The target was a carrier domain-containing protein from Streptomyces, and the sequence used may be only one domain of it.

Target sequence: MTSSTGTPALNEDETRSKVYAIVGAMAPAGDATLTDDTELFADLAYDSLRLIELTLALEEGFGLGELAQERTATVTTLGDIVRLVTEVRRETEARRAEAGR

The site was a largely helical surface with adjoining loops, mixing hydrophobic and charged side chains. The binder was an antibody Fv, numbered here sequentially along each chain.

Starting design: VH: DVQLQESGPSLVKPSQTLSLTCSVTGDSITRGLGSWIRKFPGNRLEYMGFVLYGGSTNYNPSLKSRISITRDTSKNQYYLDLNSVTTEDTATYYCANKGFAYWGQGTLVTVSA VL: DIVLTQSPATLSVTPGNSVSLSCRASQSINTNLHWYQQKSHESPRLLIKYASTLQSGIPSRFSGSGSGTDFTLSINSVETEDFGMYFCQQTLGLPFTFGGGTKLEIK

Computed backbone of the complex, before any changes:
Amino acid sequence: MTSSTGTPALNEDETRSKVYAIVGAMAPAGDATLTDDTELFADLAYDSLRLIELTLALEEGFGLGELAQERTATVTTLGDIVRLVTEVRRETEARRAEAGR
Amino acid sequence: DVQLQESGPSLVKPSQTLSLTCSVTGDSITRGLGSWIRKFPGNRLEYMGFVLYGGSTNYNPSLKSRISITRDTSKNQYYLDLNSVTTEDTATYYCANKGFAYWGQGTLVTVSA
Amino acid sequence: DIVLTQSPATLSVTPGNSVSLSCRASQSINTNLHWYQQKSHESPRLLIKYASTLQSGIPSRFSGSGSGTDFTLSINSVETEDFGMYFCQQTLGLPFTFGGGTKLEIK
Repeated sequence: MTSSTGTPALNEDETRSKVYAIVGAMAPAGDATLTDDTELFADLAYDSLRLIELTLALEEGFGLGELAQERTATVTTLGDIVRLVTEVRRETEARRAEAGR
Repeated sequence: DVQLQESGPSLVKPSQTLSLTCSVTGDSITRGLGSWIRKFPGNRLEYMGFVLYGGSTNYNPSLKSRISITRDTSKNQYYLDLNSVTTEDTATYYCANKGFAYWGQGTLVTVSA
Repeated sequence: DIVLTQSPATLSVTPGNSVSLSCRASQSINTNLHWYQQKSHESPRLLIKYASTLQSGIPSRFSGSGSGTDFTLSINSVETEDFGMYFCQQTLGLPFTFGGGTKLEIK
């Protein structure tokens, strides 16, 4: 039996799948095929309020603390979100490892 | 049912700080988005800003650095401070939860010498 | 700032008749426009979100339409409790902005 724990590609695939599900469910318009290049505003008709609500949903869905606005301000695509969430999850795991010492 | 209630002084002198509290019942603000909006005489609505549960804020640039919006998730409350008020800040002040989904009854604040 | 222009400023109507209220945006906001009702001494109440989606608990005589820059709130067979102020709001861009309002009053 091999664990997928700590395998970057598997963690990113899980993160991508969940991000796609949340973003797609919240999109006010658009039935475009979702890819990392899909743009939240241009392709999915997101607005600023919906982007804020999306970050709240992502924080809850992934058990994260509040994402800094300067980090979310540069988000334009689904790929940007996947990278941001992956990075924050890694940071959160690192802090827990240090605190558990 | 979600309910919001604004509270604070109804009369404030020019140059003072206007401080208001928004008490939320029927829902938790621990993952919340709280907004402040005001309505001037003549029925003009102005978005003032919002605060997220973790403390991050967005403010209308029209208020520059005069505005501070905070929250206390343990008390289930949002707060508004508006510094250096003038008579032009006379308005009915509203808080709203989940962006603009649920609004309080509003509180009229008059700024007068 | 994205400017929302509501027209007419005042609309007089006899109960039972139908009306349409206009909101025009200074730039395309797709469908990111919301409608609120505010009666005297009450808080604003969300009626329509995202141009055409009726909020839960709002009577079906209210409907919204439009996209881009031109939006309409329609009230089919106005009832006496419908009189009051109506505001549109955009949430595409910060700062969020509201229209100047339309007063719906009895003729």

Every structure and binding change below was a computational prediction, not an observation. Binder residues are marked heavy-chain or light-chain; all others belong to the target. At the start, light-chain CDR-L3 lay against Asp47, Ser48 and Leu49, while heavy-chain CDR-H2 reached from Ile52 and Leu56 across to Glu66 and Gln69.

The first mutant combined heavy-chain Ser56Asp and light-chain Thr91Ile. The serine had hydrogen-bonded to Glu66 and rested on Gln69; the threonine had bonded to Asp47 and the backbone of Ser48 and Leu49. When the pair was modeled, the complex was greatly destabilized. No reliable pose emerged. An acid beside Glu66 and a lost hydroxyl beside Asp47 were both plausible causes.

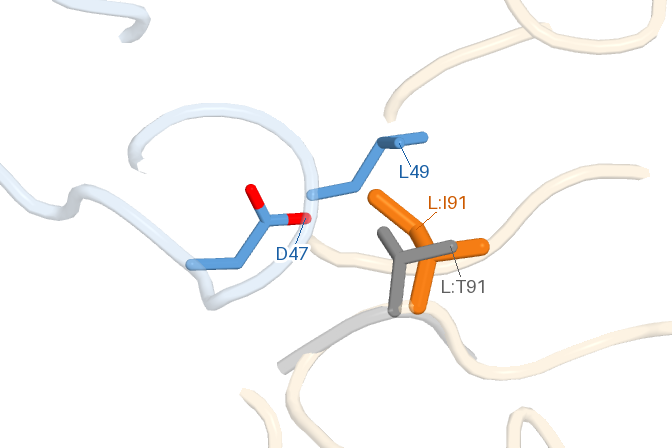
Light-chain Thr91Ile near Asp47 and Leu49, laid onto the earlier pose, with the old side chain gray, the new one orange and target residues blue. The close-ups each come from a single predicted structure, whose polar contacts are dashed; only those that persist from model to model count as bonds in the text.

Heavy-chain Ser56Gly, again at the Glu66 contact, came with light-chain Tyr50Thr, whose tyrosine had leaned on Arg50 and hydrogen-bonded to it. The prediction was that this mutant, if tested, should fall far behind the running best. Its placement was uncertain. Threonine was probably too short to reach Arg50, although the edits were not separated here.

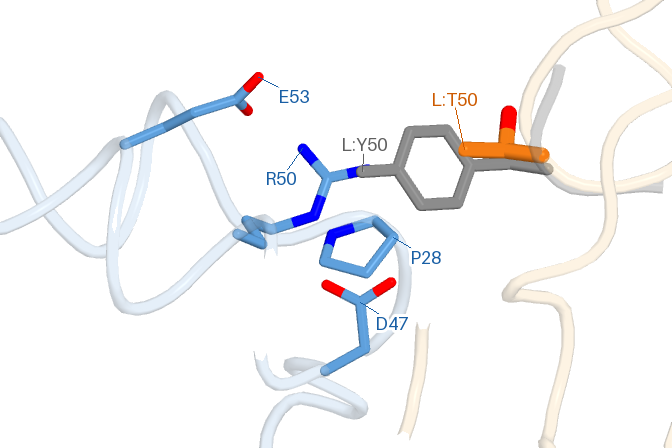
Light-chain Tyr50Thr near Asp47, Arg50 and Glu53, laid onto the earlier pose.

Heavy-chain Leu52Phe and Thr57Leu replaced a leucine lying against Glu66 and a threonine whose backbone bonded to Gln69. Predicted affinity worsened sharply. The model settled on no clear arrangement, and the added bulk at either position may have crowded CDR-H2.

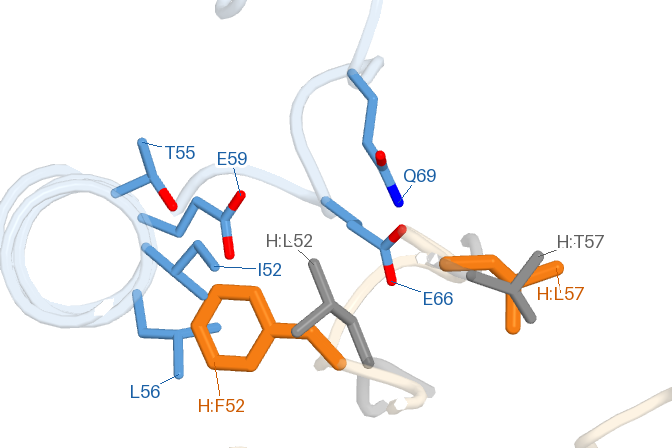
Heavy-chain Leu52Phe and Thr57Leu near Leu56, Glu66 and Gln69, laid onto the earlier pose.

Heavy-chain Leu52Ile changed the same Glu66 contact on its own. With it in place, predicted binding was weaker than for the running best, and the pose was unreliable. Isoleucine matches leucine in size but branches closer to the backbone, which suggested that shape mattered here beyond hydrophobicity.

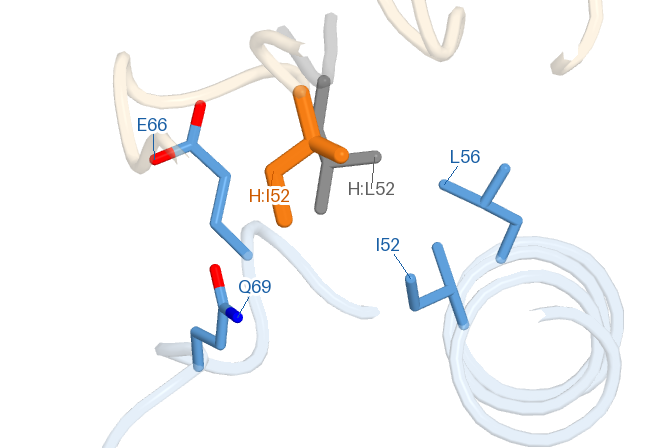
Heavy-chain Leu52Ile near Ile52, Leu56, Glu66 and Gln69.

The next mutant carried heavy-chain Phe50Arg and Gly54Ser. The phenylalanine had covered Ile52, and the glycine backbone had bonded to Glu66. When these edits were modeled, the complex lost much of its stability and had no dependable pose. A charge against hydrophobic Ile52 could have been costly, as could a side chain in the glycine turn.

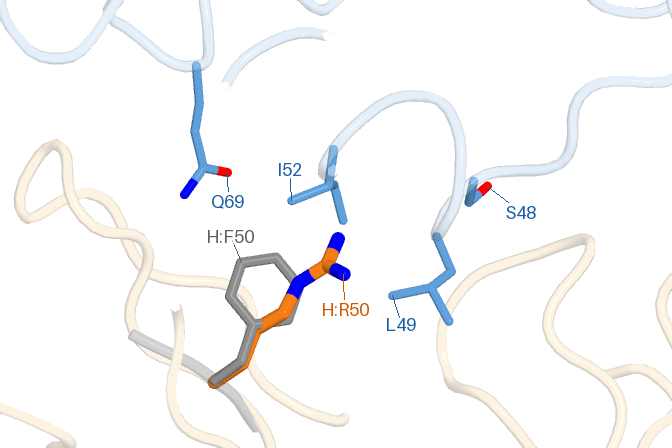
Heavy-chain Phe50Arg near Leu49, Ile52 and Gln69, laid onto the earlier pose.

Heavy-chain Tyr53Glu was paired with light-chain Tyr50Phe. The former tyrosine had lain across Leu56, Glu59 and Glu66, bonding to Glu59 and the Glu66 backbone; the latter had held Arg50. In a test, this mutant would be expected to trail the running best badly. It could not be placed with confidence. Glutamate was probably repelled by the target's acids, while phenylalanine lacked a hydroxyl to offer Arg50.

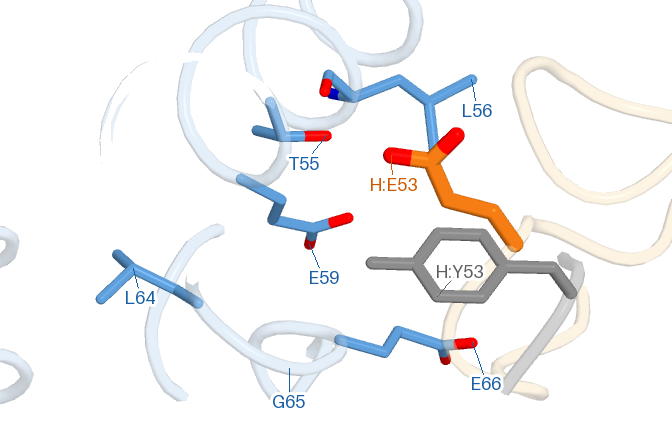
Heavy-chain Tyr53Glu near Leu56, Glu59 and Glu66, laid onto the earlier pose.

Heavy-chain Leu33Met and Ser56Gly altered a leucine touching Ile52 and the serine beside Glu66 and Gln69. Computed affinity improved, and this mutant became the running best. The methionine reached Leu49 as well as Ile52, perhaps through its longer, flexible side chain, and the glycine kept the backbone bond to Glu66. Neither edit could claim the gain alone, but the serine side chain was evidently dispensable, pointing to light-chain Tyr50Thr as the likelier problem earlier.

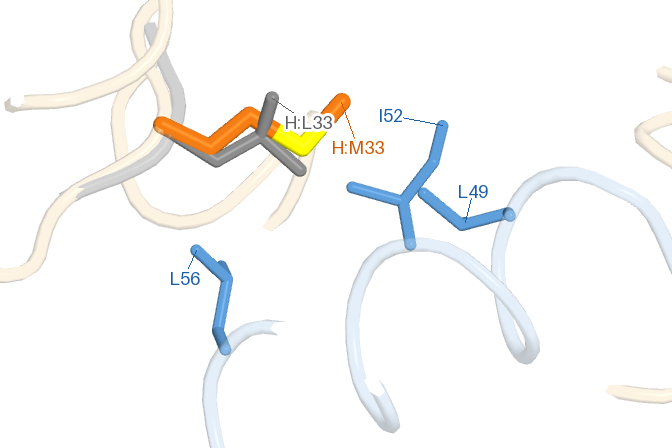
Heavy-chain Leu33Met near Leu49, Ile52 and Leu56.

Light-chain Tyr50Trp enlarged the ring that rested on Arg50. With tryptophan in place, modeled binding was far weaker than for the running best, and no trustworthy pose was found. As a lone edit, it showed that aromatic character was not enough; tyrosine's dimensions, its hydroxyl or both probably mattered.

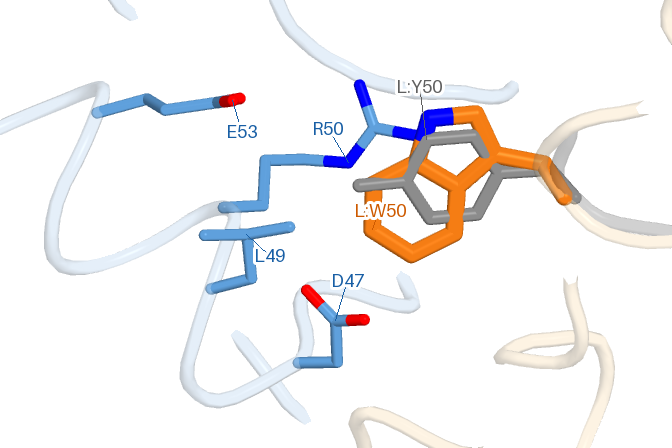
Light-chain Tyr50Trp near Asp47, Arg50 and Glu53, laid onto the earlier pose.

Light-chain Asn32Leu replaced an amide sitting against Asp47. When it was modeled, the complex was destabilized. The leucine still touched Asp47, but light-chain Leu92 no longer did. A nonpolar group probably made a poor neighbor for the carboxylate.

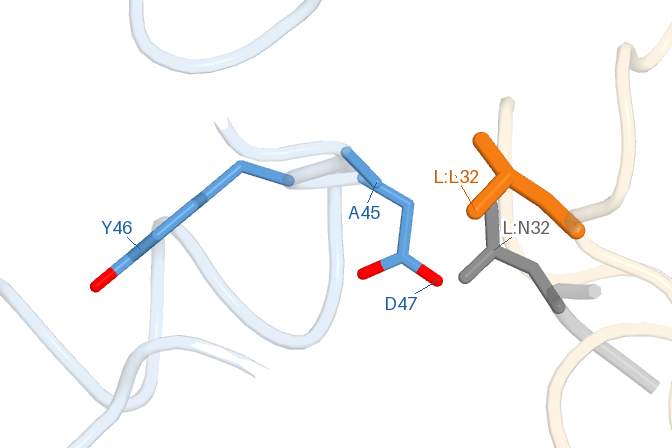
Light-chain Asn32Leu near Ala45, Tyr46 and Asp47.

Light-chain Gly93Asp added a side chain where the glycine had only grazed Ser48. The model indicated that, if tested, it should come out ahead of the running best, so it was carried forward. The aspartate itself stayed marginal to Ser48. Elsewhere, light-chain Tyr50 gained packing and a hydrogen bond with Asp47, while heavy-chain Met33 lost Leu49. The benefit may have been indirect, as the aspartate's own contacts did not explain it.

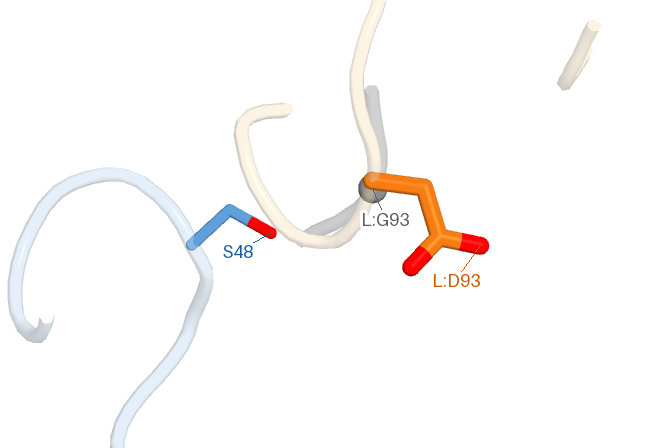
Light-chain Gly93Asp near Ser48.

Heavy-chain Arg31Gln was joined with Leu52Ile in the same chain. The arginine had touched Glu60 and bonded to the Leu64 backbone, and the leucine had met Glu66. Predicted affinity dropped steeply. The glutamine kept Glu60 but lost Leu64, the isoleucine met Leu56 instead of Glu66, and heavy-chain Tyr53 let go of Leu56 and Glu59. Isoleucine had already been unfavorable alone, and removing a positive charge from this acidic region may have added to the cost.

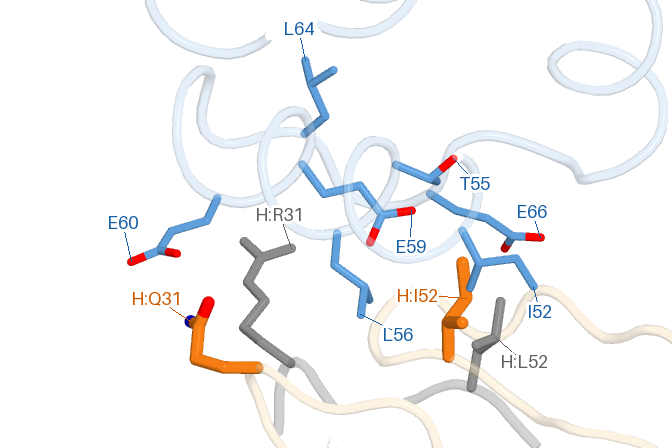
Heavy-chain Arg31Gln and Leu52Ile near Leu56, Glu60, Leu64 and Glu66.

Heavy-chain Phe50Tyr and light-chain Asn32Ser changed residues that had rested on Ile52 and Asp47, respectively. With both in place, predicted binding was stronger, making this the running best. The tyrosine retained Ile52 and hydrogen-bonded to Gln69, while the serine bonded to Asp47. Light-chain Thr91 regained its backbone bond with Leu49, though light-chain Tyr50 lost its bond to Asp47. Each new hydroxyl appeared to add a polar partner without sacrificing packing, but their shares of the gain were unknown.

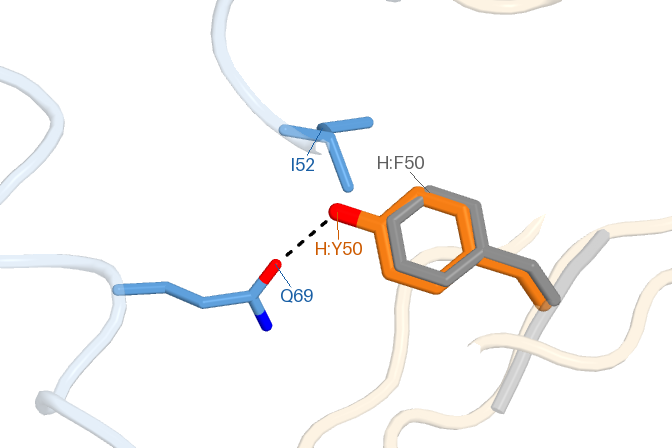
Heavy-chain Phe50Tyr near Ile52 and Gln69.

Heavy-chain Leu52Phe then came alone, replacing the leucine against Glu66. When it was modeled, the complex was severely destabilized. The ring settled on Ile52, Thr55 and Leu56, and light-chain His34 picked up Leu49. However, heavy-chain Tyr53 lost its bonds to Glu59 and the Glu66 backbone, and heavy-chain Gly55 also released Glu66. The extra packing apparently came at the expense of the loop's hydrogen bonds.

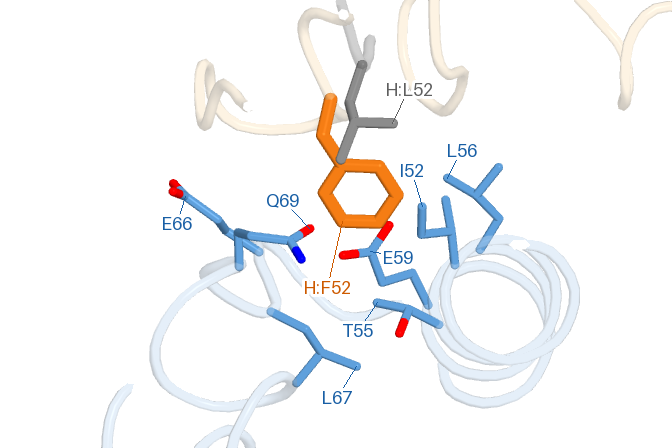
Heavy-chain Leu52Phe near Ile52, Thr55, Leu56 and Glu66.

Heavy-chain Thr57Met accompanied light-chain Phe96Leu. The threonine backbone had bonded to Gln69, and the phenylalanine had pressed on Ser48 and Leu49. If tested, the pair was predicted to finish far behind the running best. The methionine only brushed Gln69, and the leucine made no lasting contact. Heavy-chain Arg31 traded its Leu64 bond for a salt bridge with Glu60, and light-chain Leu94 reached Ser48, but heavy-chain Leu52 and Tyr53 both lost contacts with Glu66. Either edit could have loosened the fit.

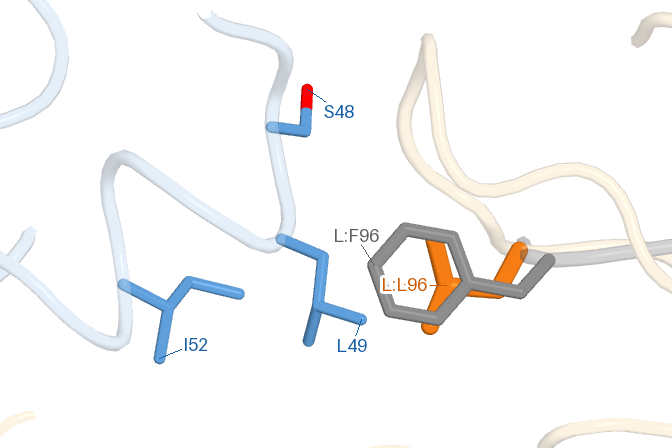
Light-chain Phe96Leu near Ser48, Leu49 and Ile52.

Heavy-chain Leu52Phe returned with light-chain Tyr50Gly, replacing the side chains against Glu66 and Arg50. Computed affinity was much worse, and the pose was unresolved. The phenylalanine had been damaging alone, and glycine left no side chain to support Arg50, so both probably contributed.

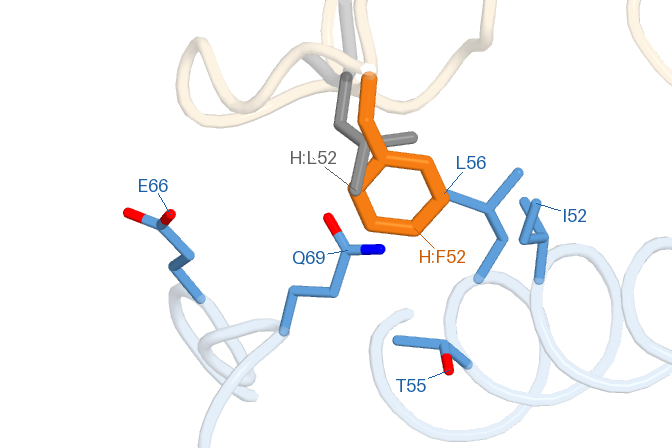
Heavy-chain Leu52Phe near Ile52, Leu56 and Glu66, laid onto the earlier pose.

Heavy-chain Tyr53Phe was combined with light-chain Ser32Asn. The tyrosine had spanned Leu56, Glu59, Gly65 and Glu66, bonding to both glutamates, and the serine had bonded to Asp47. With these edits in place, predicted binding was far weaker than for the running best. The phenylalanine kept only its packing on Leu56 and Glu59, and the asparagine touched Asp47 without bonding. Heavy-chain Leu52, Gly54 and Gly55 all lost Glu66, the leucine shifting to Leu56. The tyrosine hydroxyl may have anchored the whole loop, though the paired edit left that unproven.

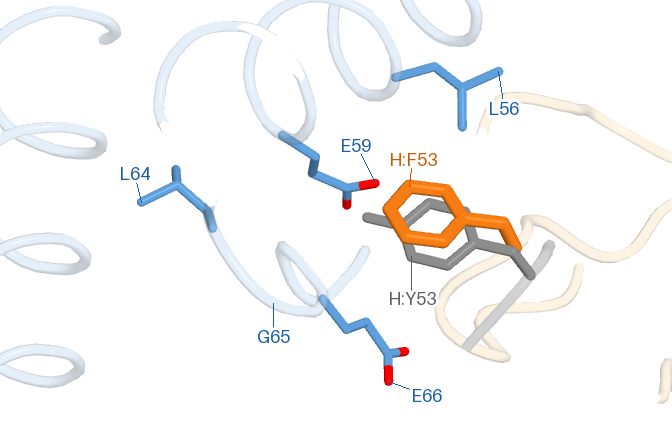
Heavy-chain Tyr53Phe near Leu56, Glu59, Gly65 and Glu66.

The best design overall carried heavy-chain Leu33Met, Phe50Tyr and Ser56Gly with light-chain Asn32Ser and Gly93Asp. It was predicted to bind far better than the starting design, through a confidently modeled interface.

Final design: VH: DVQLQESGPSLVKPSQTLSLTCSVTGDSITRGMGSWIRKFPGNRLEYMGYVLYGGGTNYNPSLKSRISITRDTSKNQYYLDLNSVTTEDTATYYCANKGFAYWGQGTLVTVSA VL: DIVLTQSPATLSVTPGNSVSLSCRASQSINTSLHWYQQKSHESPRLLIKYASTLQSGIPSRFSGSGSGTDFTLSINSVETEDFGMYFCQQTLDLPFTFGGGTKLEIK

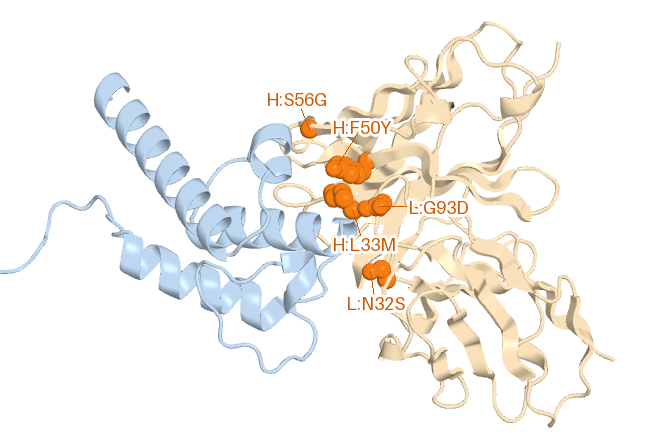
The whole final complex, with the target pale blue, the binder pale orange and side chains that differ from the start as orange spheres.

The predictions favored polar contacts on either side of a hydrophobic center. Around Asp47, they preferred small hydroxyl side chains at light-chain positions 32 and 91, with the backbone of light-chain Thr91 and Leu92 holding Ser48. Light-chain Tyr50 beside Arg50 was preferred in every comparison, and light-chain Asp93 helped without an obvious contact. At the center, light-chain Phe96 and heavy-chain Phe100 covered Leu49, while heavy-chain Met33 and Tyr50 covered Ile52, the tyrosine also reaching Gln69.

On the acidic side, the predictions favored leucine at heavy-chain position 52, tyrosine at 53, and glycines at 54 to 56 presenting their backbone to Glu66. Heavy-chain Arg31 and Thr57 flanked this loop, bonding to Leu64 and Gln69. The clearest things to avoid, each modeled alone, were isoleucine or phenylalanine at heavy-chain 52, tryptophan at light-chain 50 and leucine at light-chain 32. Paired edits also argued, less firmly, against acids facing Glu59 or Glu66, a charge against Ile52 and a smaller side chain at light-chain 96.